The target is Phage tail assembly chaperone protein, E, or 41 or 14, from Thermoactinomycetaceae.

Target sequence: MANKQRGYVEVTLDRRRRLKFDLNALSELEGALGKPVTQLNDSTVGMQELRAMVWAGLLHEDPGLTLRDTGEIIELERIEAITEKVTEALLAAFPQGEGKNGKGGPTGTGRKPSASPSGRSA

Starting nanobody, numbered sequentially along the chain: DVQLVESGGGLVQPGGSLRLSCAASGRTVSGDTMGWFRQAPGKEREFVVAISSSGNTKDAVSLEGRFTISRDNAKNTVYLQINSLRPEDTAVYYCASTWGPFTSPLDKDHLYQYWGQGTLVTVSS

The predicted pose of the binder on its target:
Amino acid sequence: MANKQRGYVEVTLDRRRRLKFDLNALSELEGALGKPVTQLNDSTVGMQELRAMVWAGLLHEDPGLTLRDTGEIIELERIEAITEKVTEALLAAFPQGEGKNGKGGPTGTGRKPSASPSGRSA
Amino acid sequence: DVQLVESGGGLVQPGGSLRLSCAASGRTVSGDTMGWFRQAPGKEREFVVAISSSGNTKDAVSLEGRFTISRDNAKNTVYLQINSLRPEDTAVYYCASTWGPFTSPLDKDHLYQYWGQGTLVTVSS
């Protein structure tokens, strides 16, 4: 929850890492997948797609990371948890109803504004 | 445009059963995670039950297994079976969906991208 304000999702791999999808990461991911990310679902995601998703999500902190490196840090017994974290991060890159009408439900009434950036300008 | 339309709400007696439907249009939801949420008067919206595209389900433990989700992909529709209805089940019930490669159902409303308008279930006291 707290990581949504900073645009990242924490995931446990070889260590605790932060997943974030900016436009560059999305572009790299779509290139590796050969299709738009909005076509992903649990029926179309195999190991190649999962690795590409994790890889792209790590590029913001580790731009030299390769797909092979990424495959080495994904523990097979943790695949379900990793898939959930990387998908959460991926969805966070798209507009959602949190703090905005229409996407979080018909009323969205309990939604508080996200914290404003602490703007300091002189 | 994606639309989710709930139906089947109404007035029921305590101990009764009810089946809600959620018909989707504008998008094939067979690849989506689908969920049901509810909002009672004066309360926050709460998770009820969800189903992944592969058929895995999760329900709110507090509802004691009285709520069962199923899907019919040929009809682009999900269902909510509510058994042993109680007055505290009175709420507007919302269907929601989201795309993504989730292998487990989602119990967090902020992850759902499409929402229906809701259908009212009233359990007489």
């Amino acid at each position: 929850m707290a990581n949504k304000q900073r645009g990242y999702v924490e995931v446990t791999l070889d260590r605790r890492r932060r997943l974030k999808f900016d436009l560059n990461a999305l572009s790299e991911l779509e290139g590796a997948l050969g299709k738009p990310v909005t076509q992903l679902n649990d029926s179309t995601v195999g190991m190649q797609e999962l690795r590409a998703m994790v890889w792209a999500g790590l590029l913001h902190e580790d731009p030299g990371l390769t797909l092979r490196d990424t495959g080495e840090i994904i523990e097979l017994e943790r695949i379900e948890a990793i898939t959930e974290k990387v998908t959460e991060a991926l969805l966070a890159a798209f507009p959602q109803g949190e703090g905005k009408n229409g996407k979080g439900g018909p009323t969205g009434t309990g939604r508080k504004p996200s914290a404003s950036p602490s703007g300091r300008s002189a | 445009d994606v639309q989710l339309v709930e139906s089947g709400g109404g007035l029921v007696q305590p101990g009764g059963s009810l089946r809600l439907s959620c018909a989707a249009s504008g998008r094939t939801v067979s690849g989506d995670t689908m969920g049901w949420f509810r909002q009672a008067p004066g309360k926050e919206r709460e998770f009820v039950v969800a189903i992944s595209s592969s058929g895995n389900t999760k329900d709110a433990v507090s509802l004691e297994g009285r709520f069962t989700i199923s899907r019919d992909n040929a009809k682009n529709t999900v269902y909510l079976q509510i058994n042993s209805l109680r007055p505290e089940d009175t709420a507007v019930y919302y269907c929601a969906s989201t795309w993504g490669p989730f292998t487990s159902p989602l119990d967090k409303d902020h992850l759902y991208q499409y929402w229906g308008q809701g259908t009212l279930v009233t359990v007489s006291s």

All structures and binding effects described here are computed predictions, not measurements.

The first candidate changes the binder's Ser52 to Tyr in CDR2, and Pro101 to Gln and Phe102 to Leu in CDR3. It ranks lower than the starting design, which is kept. Neither has a reliable modelled position on the target, so contacts cannot explain the difference.

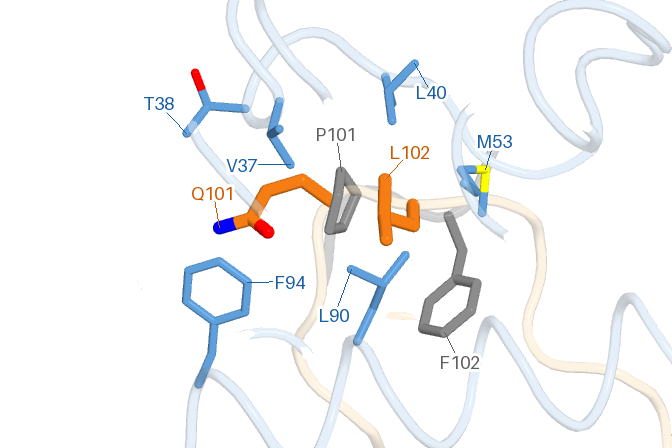
Pro101 to Gln and Phe102 to Leu near target Leu40, Met53 and Leu90, with the old binder laid onto the new pose, old side chains in gray, new ones in orange and target residues in blue. In every panel, a dashed line is a polar contact in that particular model; the text goes by what most predictions agree on, which may be fewer bonds.

Changing Trp99 to Val and Tyr112 to Glu in CDR3 is predicted to impair binding. Losing two aromatic side chains may remove useful packing surface, but the placement remains too uncertain to tell.

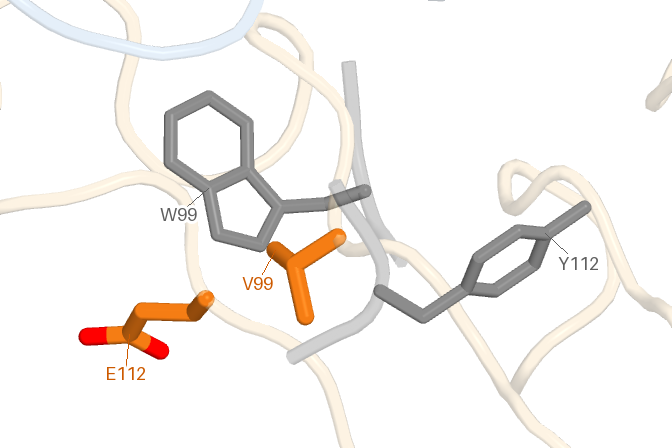
Trp99 to Val and Tyr112 to Glu, with no target residue close enough to draw.

The next candidate combines Gly31 to Asp in CDR1, Ser53 to Val in CDR2 and Pro101 to Ala. It ranks higher and becomes the best design so far. A credible pose emerges, with Val53 against target Asn41 and Ala101 against target Thr87, while Asp31 makes no lasting contact. No single change can take the credit.

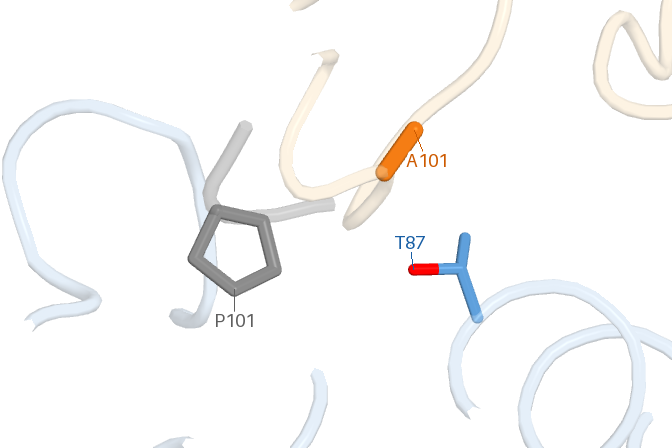
Pro101 to Ala beside target Thr87.

With Phe102 to Ile and Gln113 to Glu in CDR3, predicted affinity falls sharply. Phe102 rests on target Val45 and Thr83, and Gln113 grazes target Leu91 and Gln96, whereas the candidate has no dependable pose. The altered shape, the added charge or both could be responsible.

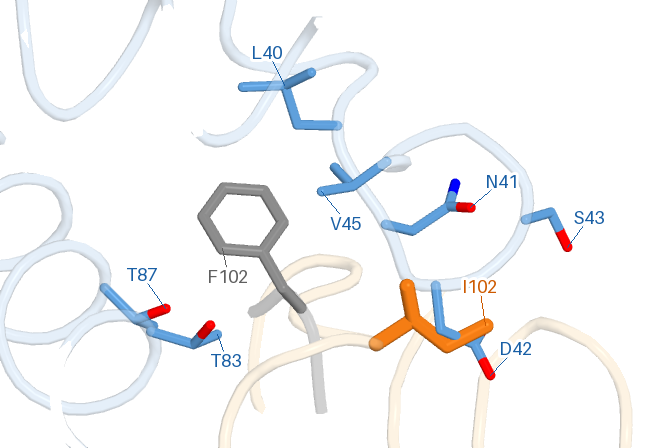
Phe102 to Ile, laid onto the earlier pose near target Val45, Thr83 and Thr87.

Val53 to Ser with Phe102 to Val leaves predicted binding about the same, and neither is kept. Ser53 only brushes target Asn41, and as the binder shifts, residue 102 trades target Val45 and Thr83 for Thr87. Binder Trp99 also leaves target Thr38. The contacts do not explain why these losses are tolerated.

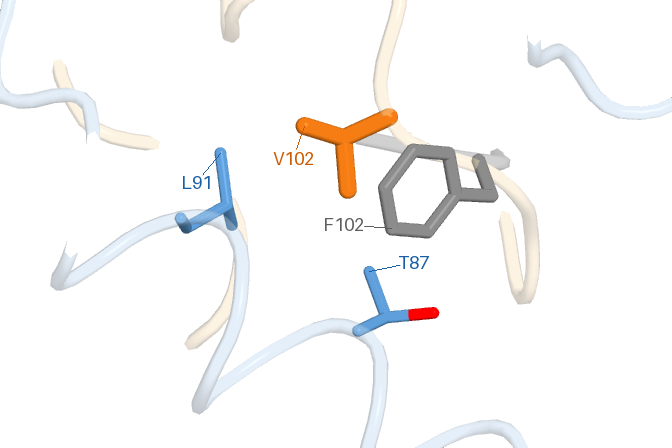
Phe102 to Val near target Thr87 and Leu91.

Next come Gly100 to Ser and Ala101 to Pro in CDR3. The predicted effect is positive, and both are carried forward. Where Ala101 meets target Thr87, the restored proline lies against the target's hydrophobic Leu40 and Met53 and forms a backbone-to-backbone hydrogen bond with target Asp42. Ser100, like the glycine, makes only glancing contacts. The pose shifts, bringing binder Ser54, Phe102 and Gln113 against target Ser43, Val86 and Leu91, respectively. Both changes restrict the backbone, which may hold the loop in a better-fitting shape.

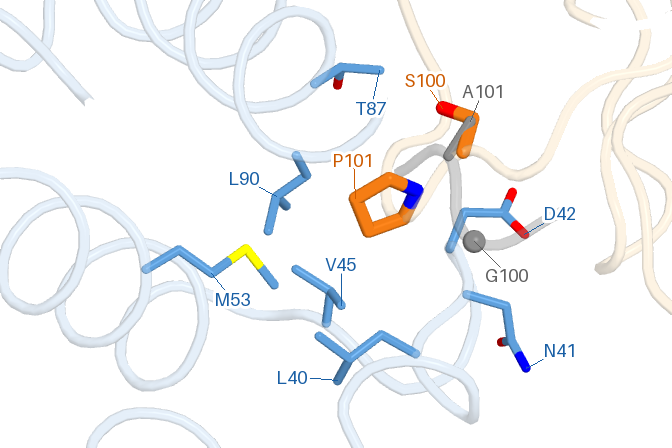
Gly100 to Ser and Ala101 to Pro near target Leu40, Asp42 and Met53.

Changing Pro101 to Thr and Ser104 to Tyr in CDR3 is predicted to impair binding greatly. Thr101 adds a backbone hydrogen bond to target Asn41 but loses Met53. Tyr104 presses on target Glu80, which the serine only skims, and binder His110 gains a hydrogen bond to target Glu88. However, binder Phe102 loses target Leu50 and Val86, and Ser54 loses target Ser43. The new polar contacts apparently cannot replace the hydrophobic packing.

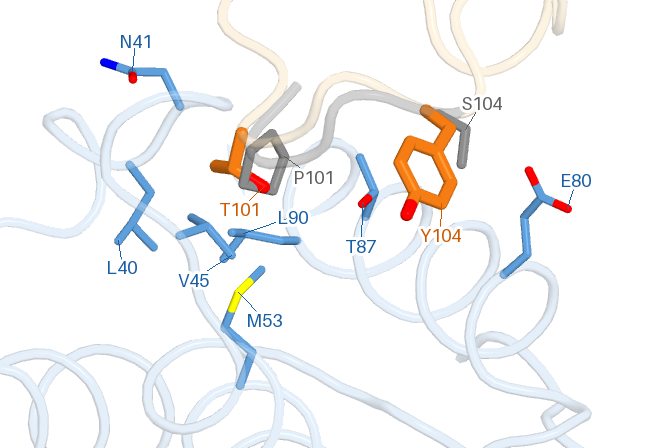
Pro101 to Thr and Ser104 to Tyr near target Leu40, Met53 and Glu80.

Ser54 to Asp, alone in CDR2, ranks far lower. The serine hydrogen-bonds to target Asp42 through both backbone and side chain. Aspartate would set one negative charge beside another, a likely reason the pose becomes uncertain.

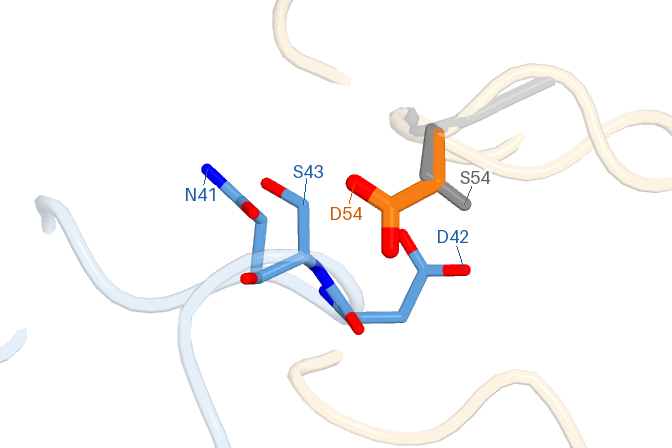
Ser54 to Asp, laid onto the earlier pose near target Asn41, Asp42 and Ser43.

A candidate with Phe102 to Trp and Tyr114 to Gly in CDR3 is predicted to bind worse. In a shifted pose, Trp102 keeps most of the phenylalanine's partners and hydrogen-bonds to target Thr87, but loses Val86. Binder Thr103 gains contact with target Asp42, while Gly114 gives up the tyrosine's faint contacts with target Gly97 and Gly99. The larger ring or the more flexible glycine could account for the cost.

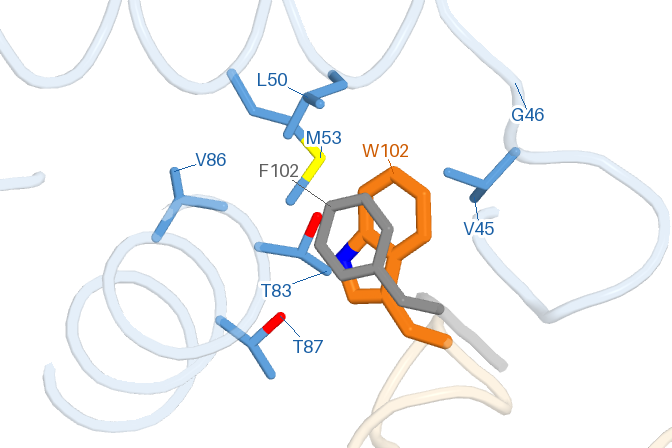
Phe102 to Trp among target Val45, Leu50, Met53, Val86 and Thr87.

When Ser52 changes to Lys, predicted affinity falls steeply. The serine's hydroxyl hydrogen-bonds to target Asp42. Lysine offers a complementary charge, yet no reliable pose results, suggesting that it is too long for this spot.

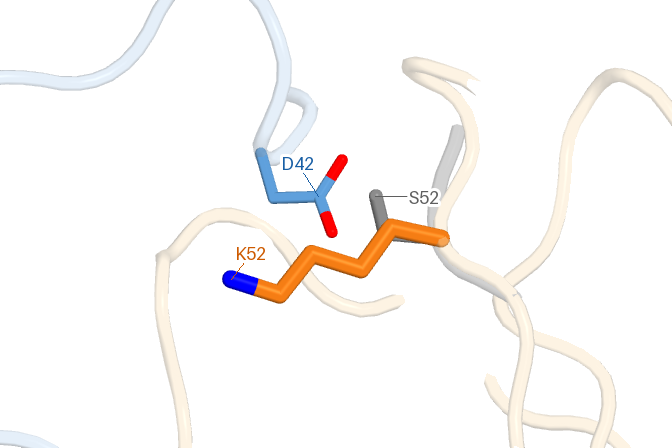
Ser52 to Lys beside target Asp42.

Pro101 to Arg has a strongly negative predicted effect. The compact proline fits against target Leu40 and Met53, a nonpolar surface probably ill suited to a long, charged side chain. With arginine, the binder has no clear placement.

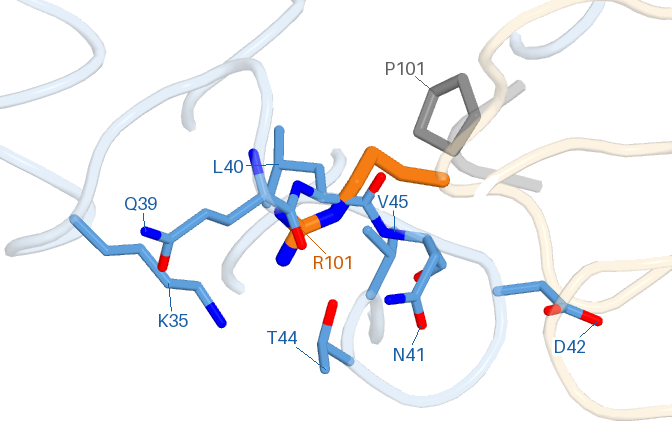
Pro101 to Arg, laid onto the earlier pose near target Leu40, Asp42 and Val45.

The candidate carrying Lys108 to Tyr in CDR3 ranks much lower. Lysine lies against negatively charged target Glu84. Tyrosine removes the matching positive charge and adds a rigid ring, either of which may explain the loss of a defined pose.

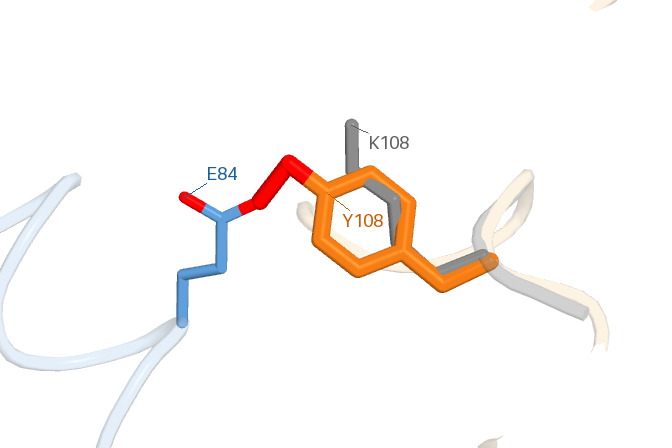
Lys108 to Tyr beside target Glu84.

Together, Ser52 to Arg, Ser100 to Val and Tyr114 to Phe are predicted to impair binding severely. Ser100 and Tyr114 touch the target only lightly, while Ser52 supplies a hydrogen bond to target Asp42. The pose becomes unreliable, as with lysine at 52, so arginine is a plausible cause, though it is not isolated here.

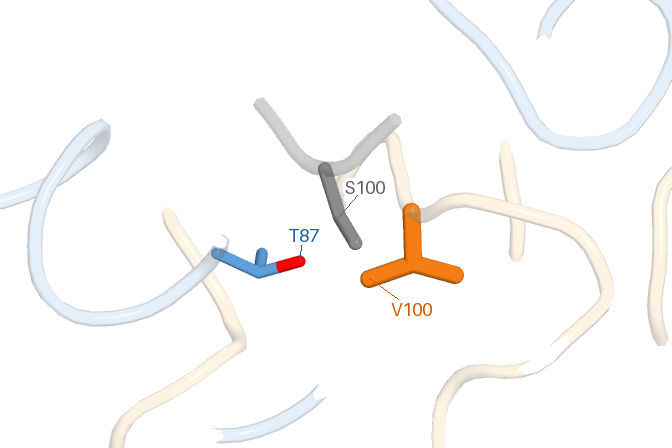
Ser100 to Val beside target Thr87.

With Ser100 to Ala and Phe102 to Tyr, predicted affinity falls. Residue 100 still makes only light contacts, and a shift moves binder Pro101's backbone hydrogen bond from target Asp42 to Asn41. Tyr102 retains target Val45 and Thr83 but loses Leu50, Met53 and Val86, perhaps because its hydroxyl is costly to bury among them.

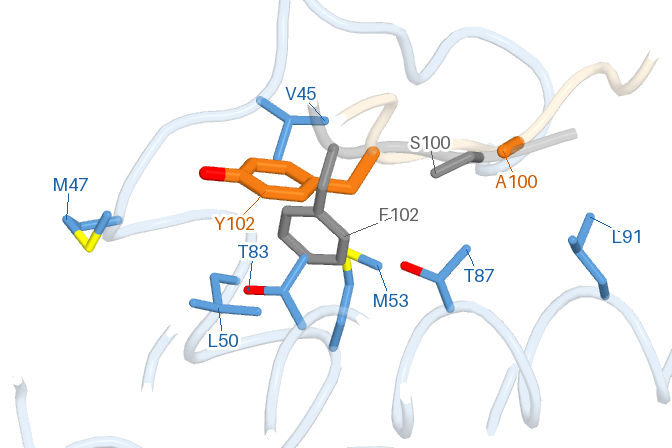
Ser100 to Ala and Phe102 to Tyr near target Val45, Met53, Thr83 and Thr87.

The next candidate changes Ser54 to His and Gln113 to Tyr, and is predicted to bind far worse. Ser54 hydrogen-bonds to target Asp42, and Gln113 rests on target Leu91 and Gln96. Either new ring may crowd its site, and no trustworthy pose remains.

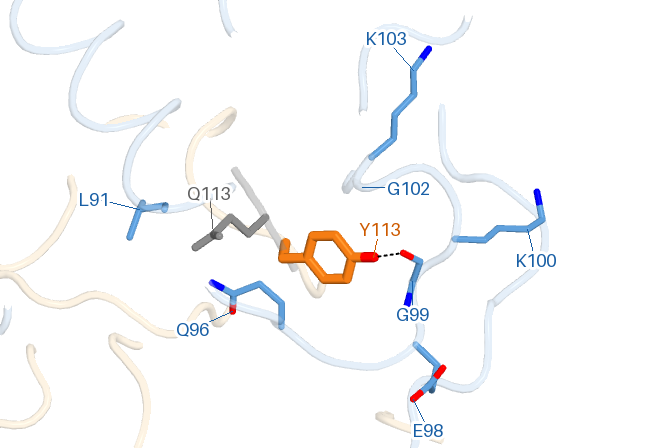
Gln113 to Tyr near target Leu91, Gln96 and Glu98.

Pro105 to Thr in CDR3 is predicted to improve binding greatly, making this the best design so far. Threonine keeps the proline's contact with target Glu84 and adds Thr87. Binder Trp99 gains a hydrogen bond to the backbone of target Thr38, and Pro101 gains packing against target Asn41 and Val45. In exchange, Pro101 loses its hydrogen bond to target Asp42, and binder Leu111 leaves target Thr87. Releasing proline's backbone constraint here may let the loop settle more snugly.

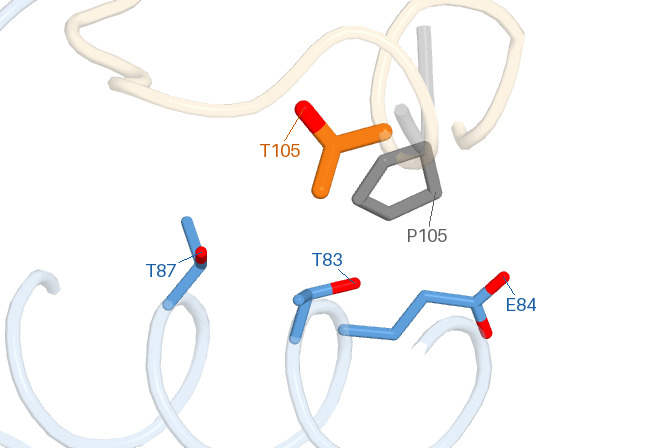
Pro105 to Thr near target Thr83, Glu84 and Thr87.

Combining Ser54 to Lys, Lys108 to Asn and Tyr112 to Thr has a strongly negative predicted effect. It removes Ser54's side-chain hydrogen bond to target Asp42 and the salt bridge Lys108 now makes with target Glu84. These losses probably do more to unsettle the pose than replacing Tyr112, which only grazes target Gly104.

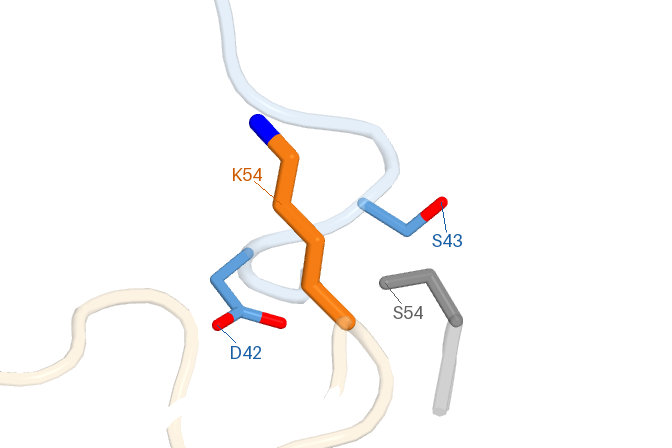
Ser54 to Lys near target Asp42 and Ser43.

Phe102 to Lys with Leu111 to Tyr in CDR3 ranks far lower. Lysine would bring a charge into the hydrophobic patch that holds Phe102, and tyrosine may fit poorly where Leu111 meets target Glu88 and Leu91. The candidate cannot be placed reliably, and the two effects cannot be separated.

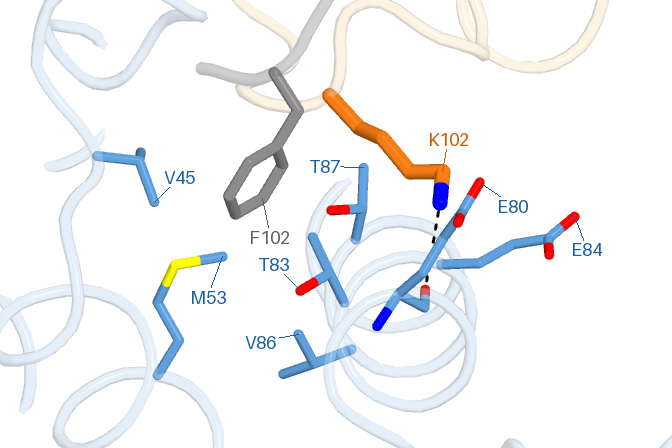
Phe102 to Lys among target Val45, Met53, Thr83 and Val86.

The best design overall carries Gly31 to Asp, Ser53 to Val, Gly100 to Ser and Pro105 to Thr. It ranks far higher than the start and has a confidently modelled interface.

Final sequence: DVQLVESGGGLVQPGGSLRLSCAASGRTVSDDTMGWFRQAPGKEREFVVAISVSGNTKDAVSLEGRFTISRDNAKNTVYLQINSLRPEDTAVYYCASTWSPFTSTLDKDHLYQYWGQGTLVTVSS

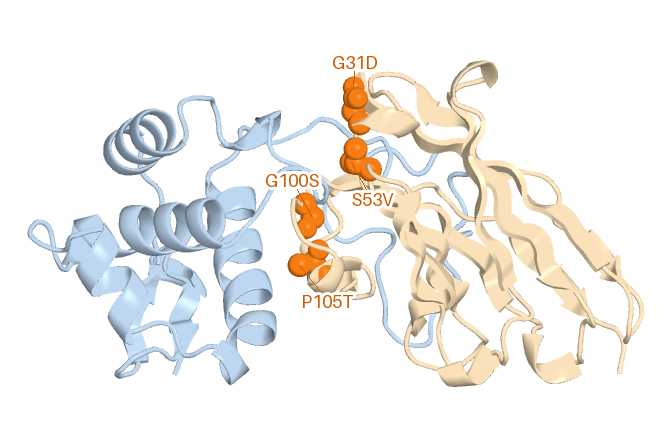
The whole final complex, with the target in pale blue, the binder in pale orange and side chains that differ from the start as orange spheres.

The predictions favor a hydrophobic center in CDR3: Trp99 on target Val37, Leu90, Leu91 and Phe94, Pro101 on target Leu40, Val45 and Met53, and Phe102 on target Val45, Leu50, Met53 and Val86. Around it, they favor small hydrogen-bonding serines at binder positions 52 and 54 facing target Asp42, threonine over proline at 105, and a positive lysine at 108 facing target Glu84. Binder Leu111 and Gln113 cover target Leu91, while framework residues such as Val2 and Trp115 contact the target loop from Glu98 to Pro106. The predictions argue against bulky or charged residues beside target Asp42, charges in the hydrophobic center, and trading that center's packing for extra hydrogen bonds.